# Side-chain replacements in a minibinder against UreE

Target, urease accessory protein UreE from Alphaproteobacteria: MAERPTARILHRAGTWSGAYDLATLTYEERFLRRKMLTTVHDEAFLADLPETVSLGHGDALELTDGRLIEVIAAEEPLYEITGENLTRLAWHIGNRHMPCQIEPGRLLIQRDHVIRDMLERLGASLRDVQEPFTPEGGAYGHGRTHSHAH

Starting minibinder, 89 residues: MSEEEREHLIERIVKYINQLRDDVERALEWAAREIEAIREDESLSEEEKREAIEETIERAIRIIKVYIGLYLRKIISILKKLEELEREQ

Here is the predicted structure of the unmutated complex.
């Protein structure tokens, strides 16, 4: 039996073409270094990257045989947040180290009842939605920080 | 309220239509580039070129079907929610 298909190379969105298959991954599932993943055709492959990364919607993982698996942000449970002062609401969300997607006229966060209560007390309206989650991020993306070493 | 929810859902449908269009365009652009590269590859016999072009087309069709299925499922789910909102009025 041939070795399990393995991806060791990440291509960022816009830098690749020619997808062979897709993997739909939630926000938490896109934060990885070494993990078994399944394509939309139920084909398993191992992501085995040189370092822990956050995969983005539209990135591709390159299998050792050259085939590309495109990463698609899965729909997942979120709160849609609206209100008069989204900037202040986003500040409070960031202060609690929660990832936040910022759009004109709304914010999206993962569901948390304690945070919901806080935001409602601050005047926010929250709705349950199922949408892809692509929060503000980068090297300092809050909520993904590991405990510091001893 | 329900009018805001309806507008939000319609915006999501448009977003998925645009994403589907973009994904299909990328797949077609890739296939066209691959076919041109195959045509120009002097190391391939005419039969090898034909087989490679067929494989390229089949791969493009395969991934386009995947994109269509993915986004249509999302859109259909939204249409069901819109139908439910209309019945509640």
């Amino acid at each position: 039996m041939a070795e399990r298909p393995t991806a060791r190379i990440l291509h960022r969105a816009g830098t690749w073409s020619g997808a062979y298959d897709l993997a739909t991954l939630t926000y938490e599932e896109r934060f990885l270094r070494r993990k078994m993943l399944t394509t939309v055709h139920d084909e398993a492959f191992l992501a085995d990257l040189p370092e822990t990364v956050s995969l983005g919607h539209g990135d591709a993982l390159e299998l050792t045989d050259g085939r590309l698996i495109e990463v698609i942000a899965a729909e997942e449970p979120l709160y849609e947040i609206t209100g008069e002062n989204l900037t202040r609401l986003a500040w409070h969300i960031g202060n609690r180290h929660m990832p936040c997607q910022i759009e004109p006229g709304r914010l999206l966060i993962q569901r948390d009842h304690v945070i919901r209560d806080m935001l409602e007390r601050l005047g926010a309206s929250l709705r349950d939605v199922q949408e892809p989650f692509t929060p503000e991020g980068g090297a300092y993306g809050h909520g993904r920080t590991h405990s510091h070493a001893h | 309220m329900s009018e805001e929810e309806r507008e939000h859902l319609i915006e999501r449908i448009v977003k998925y239509i645009n994403q589907l269009r973009d994904d299909v365009e990328r797949a077609l652009e890739w296939a066209a580039r691959e076919i041109e590269a195959i045509r120009e590859d002097e190391s391939l016999s005419e039969e090898e070129k034909r087989e490679a072009i067929e494989e390229t087309i089949e791969r493009a069709i395969r991934i386009i079907k995947v994109y269509i299925g993915l986004y249509l499922r999302k859109i259909i789910s939204i249409l069901k929610k819109l139908e439910e909102l209309e019945r509640e009025q």

The binder's two helices lie across target strand residues L22 and E70 and the loops carrying S17, G18, Y20 and H41. Nothing here is assayed: all structures and effects on binding are model predictions. Each variant is compared with the parent sequence, the best design up to that point. Residues are the binder's unless assigned to the target.

## R12Q + R62W

This variant scores below the parent sequence. R12, in helix 1, has no steady partner, while R62, in helix 2, hydrogen-bonds to target H41. Losing that bond may matter, but the variant cannot be placed reliably.

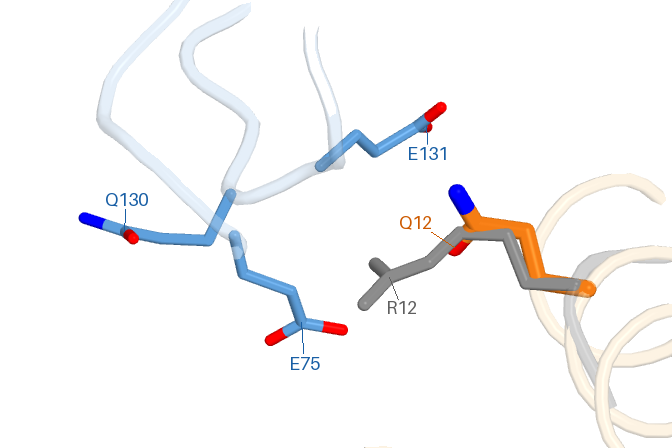
R12Q near target E75, Q130 and E131, with the variant overlaid on the earlier pose (old side chain gray, new orange, target blue). Dashes in these pictures mark polar contacts in a single prediction; the text counts only contacts that most of the models share.

## Y67F + K81R

The pair outperforms the parent sequence in silico and is kept. In helix 2, F67 gives up tyrosine's hydrogen bond to target E70 and lies against target L22 and I72, which suit a nonpolar ring. R81 gains contact with target R127 despite their like charges. Either replacement could be responsible.

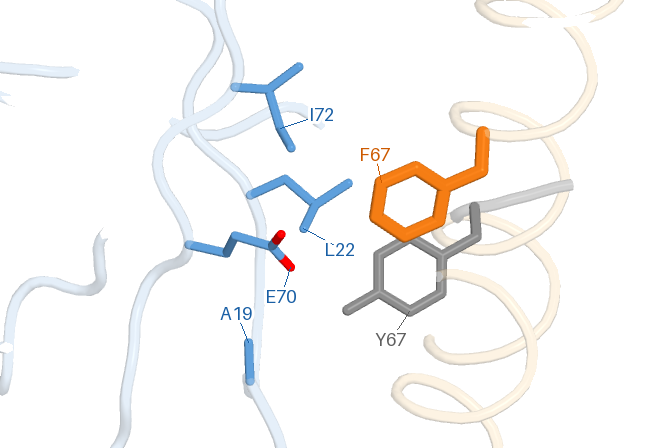
Y67F with target L22, E70 and I72.

## R33K + R59S + I63L + R81Y

These replacements score far below the parent sequence. They alter R33's bond to the target S17 backbone, I63's fit against target L22 and R81's contact with target R127. Serine is also probably too short to reproduce R59's salt bridges with target D21 and E43. No dependable pose emerges to separate these effects.

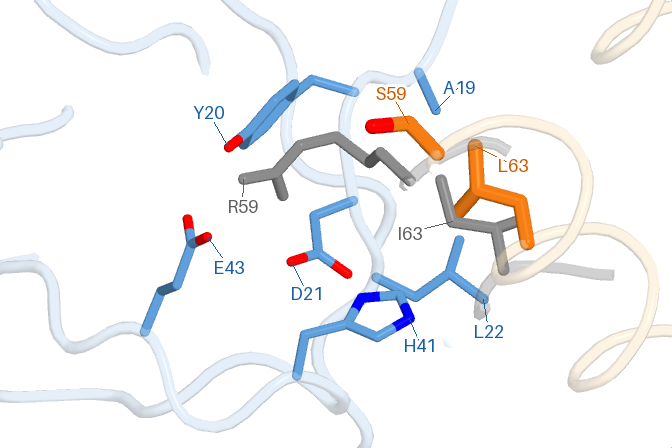
I63L and R59S with target Y20, D21, L22 and E43.

## R12Q + R59L + R62L + V66F

The variant underperforms heavily in silico. Its placement is uncertain, but it removes R12's salt bridges with target E80 and E103 and R59's with target D21 and E43. With R62 also gone, leucines would face an acidic patch. The larger side chain at 66, beside target L22 and V40, cannot be judged separately.

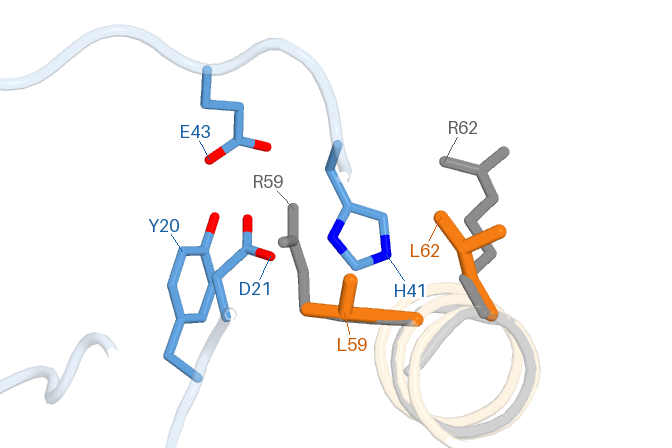
R59L and R62L with target D21, H41 and E43, overlaid on the earlier pose.

## R59Q + R73K

This pair scores below the parent sequence. K73 preserves the salt bridge with target E75. Neutral Q59 still binds the target Y20 backbone but loses target D21, H41 and E43, making it the likelier cause.

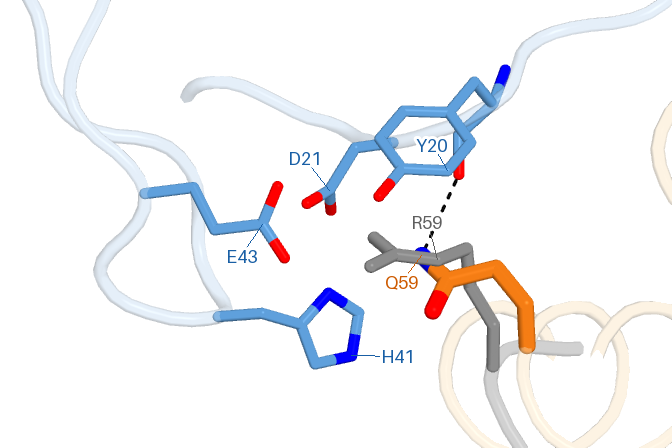
R59Q with target Y20, D21, H41 and E43.

## R12D + R33Q + R59H + R62Q

Together these score far below the parent sequence. H59 hydrogen-bonds to target Y20 and H41, and Q62 stays against target H41. However, D12 and Q33 lose their partners, the salt bridges from 59 disappear, and the binder shifts, taking W30 off target G18 and A19.

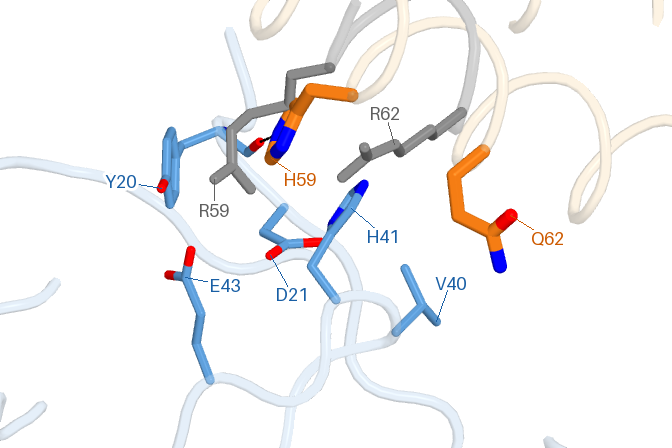
R59H and R62Q with target Y20, D21, H41 and E43.

## A27Q + R59Y + V66F + F67K

This combination outperforms the parent sequence by a wide margin in silico and replaces it. Q27 reaches from helix 1 to hydrogen-bond with the target A19 backbone. F66 puts a larger nonpolar surface against target L22 and V40, and K67 pairs with target E70.

Y59 rests on target Y20, while R62 takes over the salt bridge to target D21. That handover may explain why the charge at 59 can go here, though no single replacement can be credited.

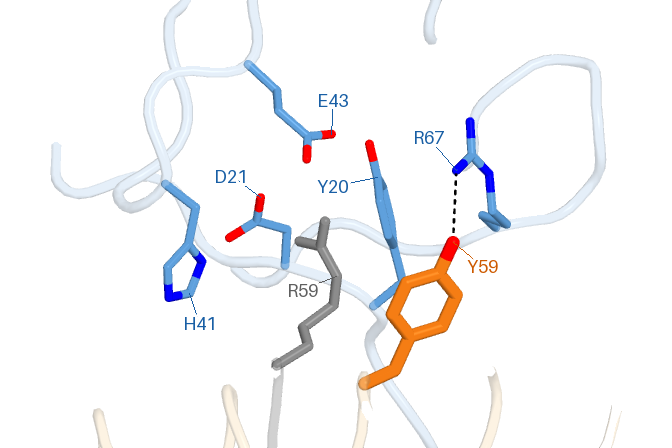
R59Y with target Y20, D21, H41 and E43.

## R12N + F66Y

The variant scores far below the parent sequence. N12 loses arginine's contacts with target R106 and E131. Y66 still covers target L22 and V40, but its hydroxyl may be unwelcome on that nonpolar surface. R26 also loses its salt bridge to target E70.

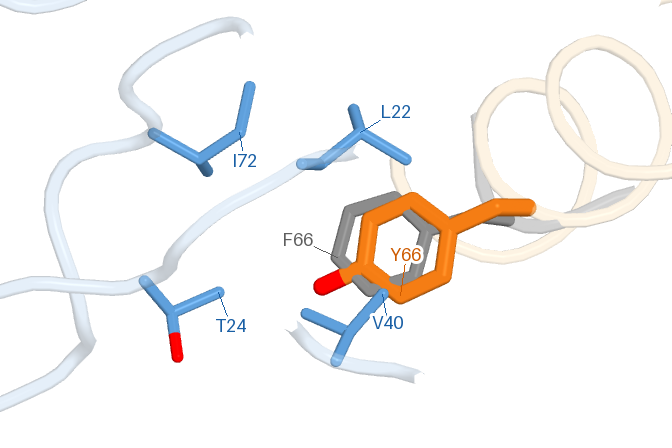
F66Y with target L22, T24, V40 and I72.

## H8E + Q27V + I63N + F66I

In silico, this set underperforms badly. E8 only grazes the target P104–G105 loop where histidine rested, and V27 cannot make glutamine's hydrogen bond. N63 bonds to the target Y20 backbone but brings a polar group to target L22, while I66 offers a smaller surface than phenylalanine. The binder shifts, loosening helix 1 from target S17.

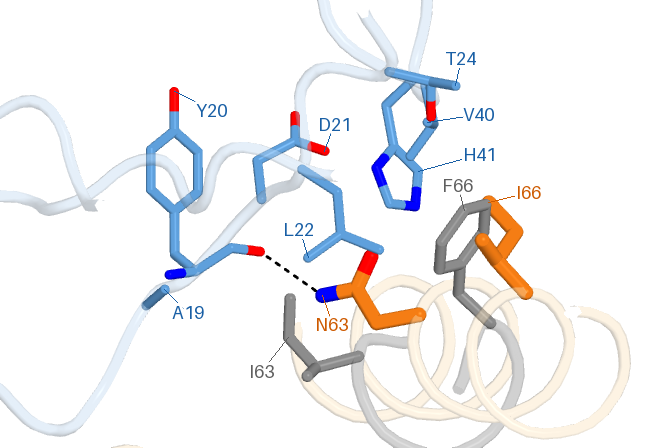
I63N and F66I with target Y20, L22 and V40.

## R62K + F66L

Even these conservative replacements score far below the parent sequence. K62 keeps only target H41, losing the target Y20 backbone bond and the salt bridges with target D21 and E43. Arginine's broad guanidinium group seems better able to span these partners. L66 still touches target L22 and V40, though its smaller size may contribute.

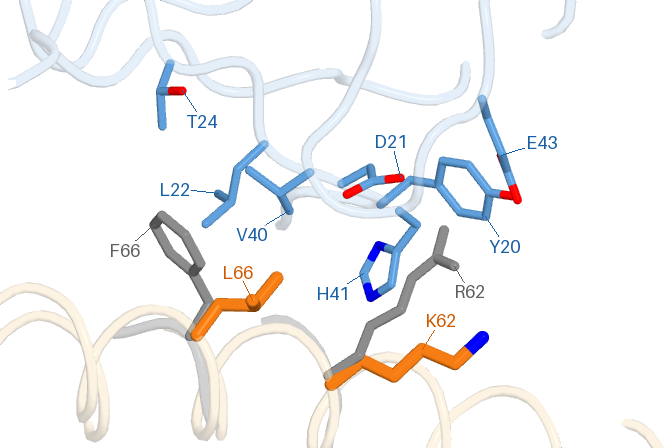
R62K and F66L with target D21, L22, V40, H41 and E43.

## I63V + L70Y

This pair scores above the parent sequence and is carried forward. The smaller V63 retains target Y20 and L22. Where L70 hardly reaches target I72, Y70 lies against target H57 and I72 and hydrogen-bonds to the target A73 backbone. This extension along helix 2 is the likelier source of the gain.

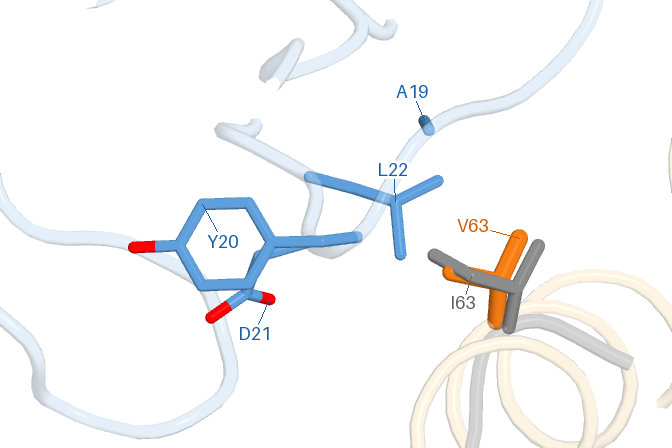
I63V with target A19, Y20, D21 and L22.

## Q27S + R73K

The variant underperforms the parent sequence in silico. K73 gains a salt bridge with target E75, but S27 loses the bond to the target A19 backbone, which suggests that glutamine's reach matters.

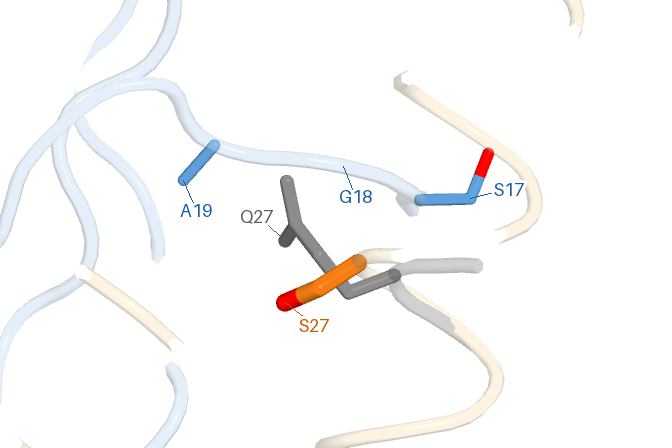
Q27S with target S17, G18 and A19.

## R12V + W30F + K67G + Y71L

These score far below the parent sequence. G67 loses the salt bridge with target E70 and may weaken helix 2, while L71 loses the hydrogen bond to target H57. The binder docks differently: V12 moves from target E103 and R106 to target L22, and F30 from target S17 and G18 to target G105 and R106.

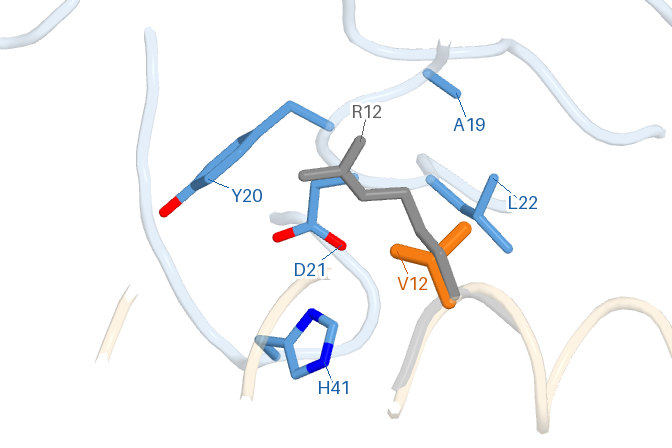
R12V with target Y20, L22 and H41, the old binder overlaid on the new pose.

## R12L + Y59R

The pair underperforms by a large margin in silico. R59 regains salt bridges with target D21 and E43 but lacks tyrosine's hydrogen bond to target R67. L12 loses target E103 and R106, and H8, R26 and W30 also lose contacts. Weaker anchoring of helix 1 may outweigh the added charge pairs.

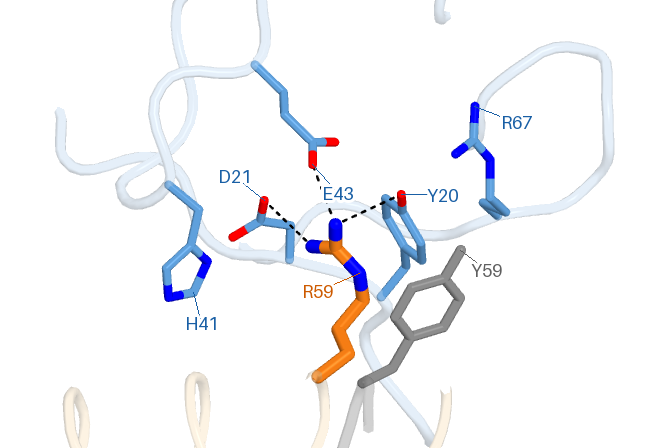
Y59R with target Y20, D21, E43 and R67.

## A32I + S77N

This variant scores about level with the parent sequence, which stays. Neither position 32 in helix 1 nor 77 in helix 2 steadily touches the target before or after, consistent with the small effect.

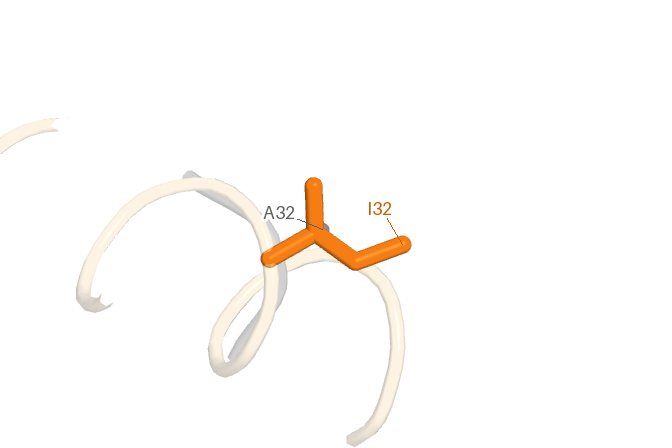
A32I, with no target residue close enough to draw.

## R12Y + Y59W + Y70M + K74G

The set scores far below the parent sequence. W59 spreads over target Y20, D21, H41 and E43, but Y12 has no steady partner and M70 keeps only target I72. G74 gives up the target E75 salt bridge and the contact with target P132. The binder shifts, and the broader contact at 59 apparently cannot compensate.

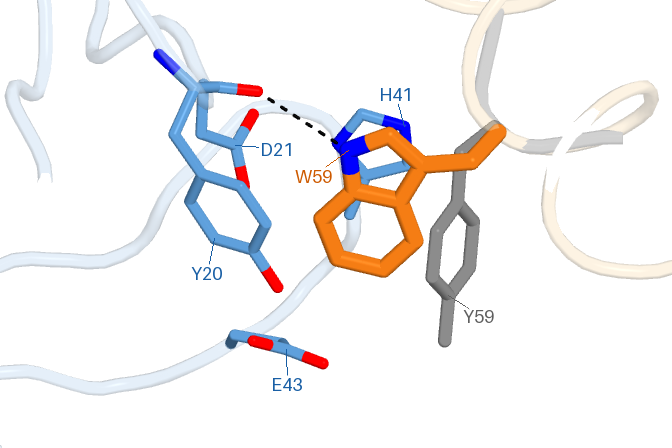
Y59W with target Y20, D21, H41 and E43, the old binder overlaid on the new pose.

## Resulting design

Best sequence overall: MSEEEREHLIERIVKYINQLRDDVERQLEWAAREIEAIREDESLSEEEKREAIEETIEYAIRVIKFKIGYYLRKIISILKRLEELEREQ

It carries A27Q + R59Y + I63V + V66F + Y67K + L70Y + K81R and scores far above the starting design, with a confidently predicted interface.

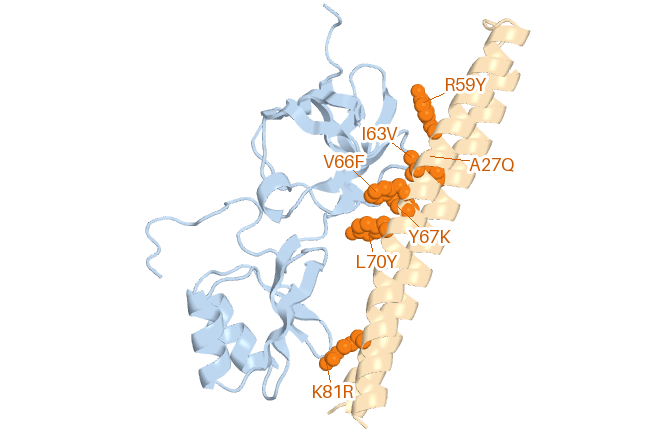
The whole complex, with target pale blue, binder pale orange and side chains that differ from the start as orange spheres.

## What the predictions favor against UreE

The predictions favor a nonpolar center on helix 2, with V63 and F66 covering target L22 and F66 reaching target V40 and I72. Positive charges flank it: R62 for target D21 and E43, K67 for target E70, and K74 for target E75. Tyrosines at 59, 70 and 71 supply hydrogen bonds to target R67, A73 and H57, respectively.

On helix 1, the favored arrangement has Q27 reaching the target A19 backbone, and R26, W30 and R33 holding the loop around target S17. H8 and R12 meet the target's E103–R106 stretch.

Because replacements come in groups, individual preferences remain inferences. Avoid replacing R12 or R62, since every variant that does so scores below its parent sequence. Shortening Q27, shrinking F66 or adding a hydroxyl to it, and putting glycine at contact positions also accompany losses. A new salt bridge does not guarantee better predicted binding when contacts elsewhere are given up.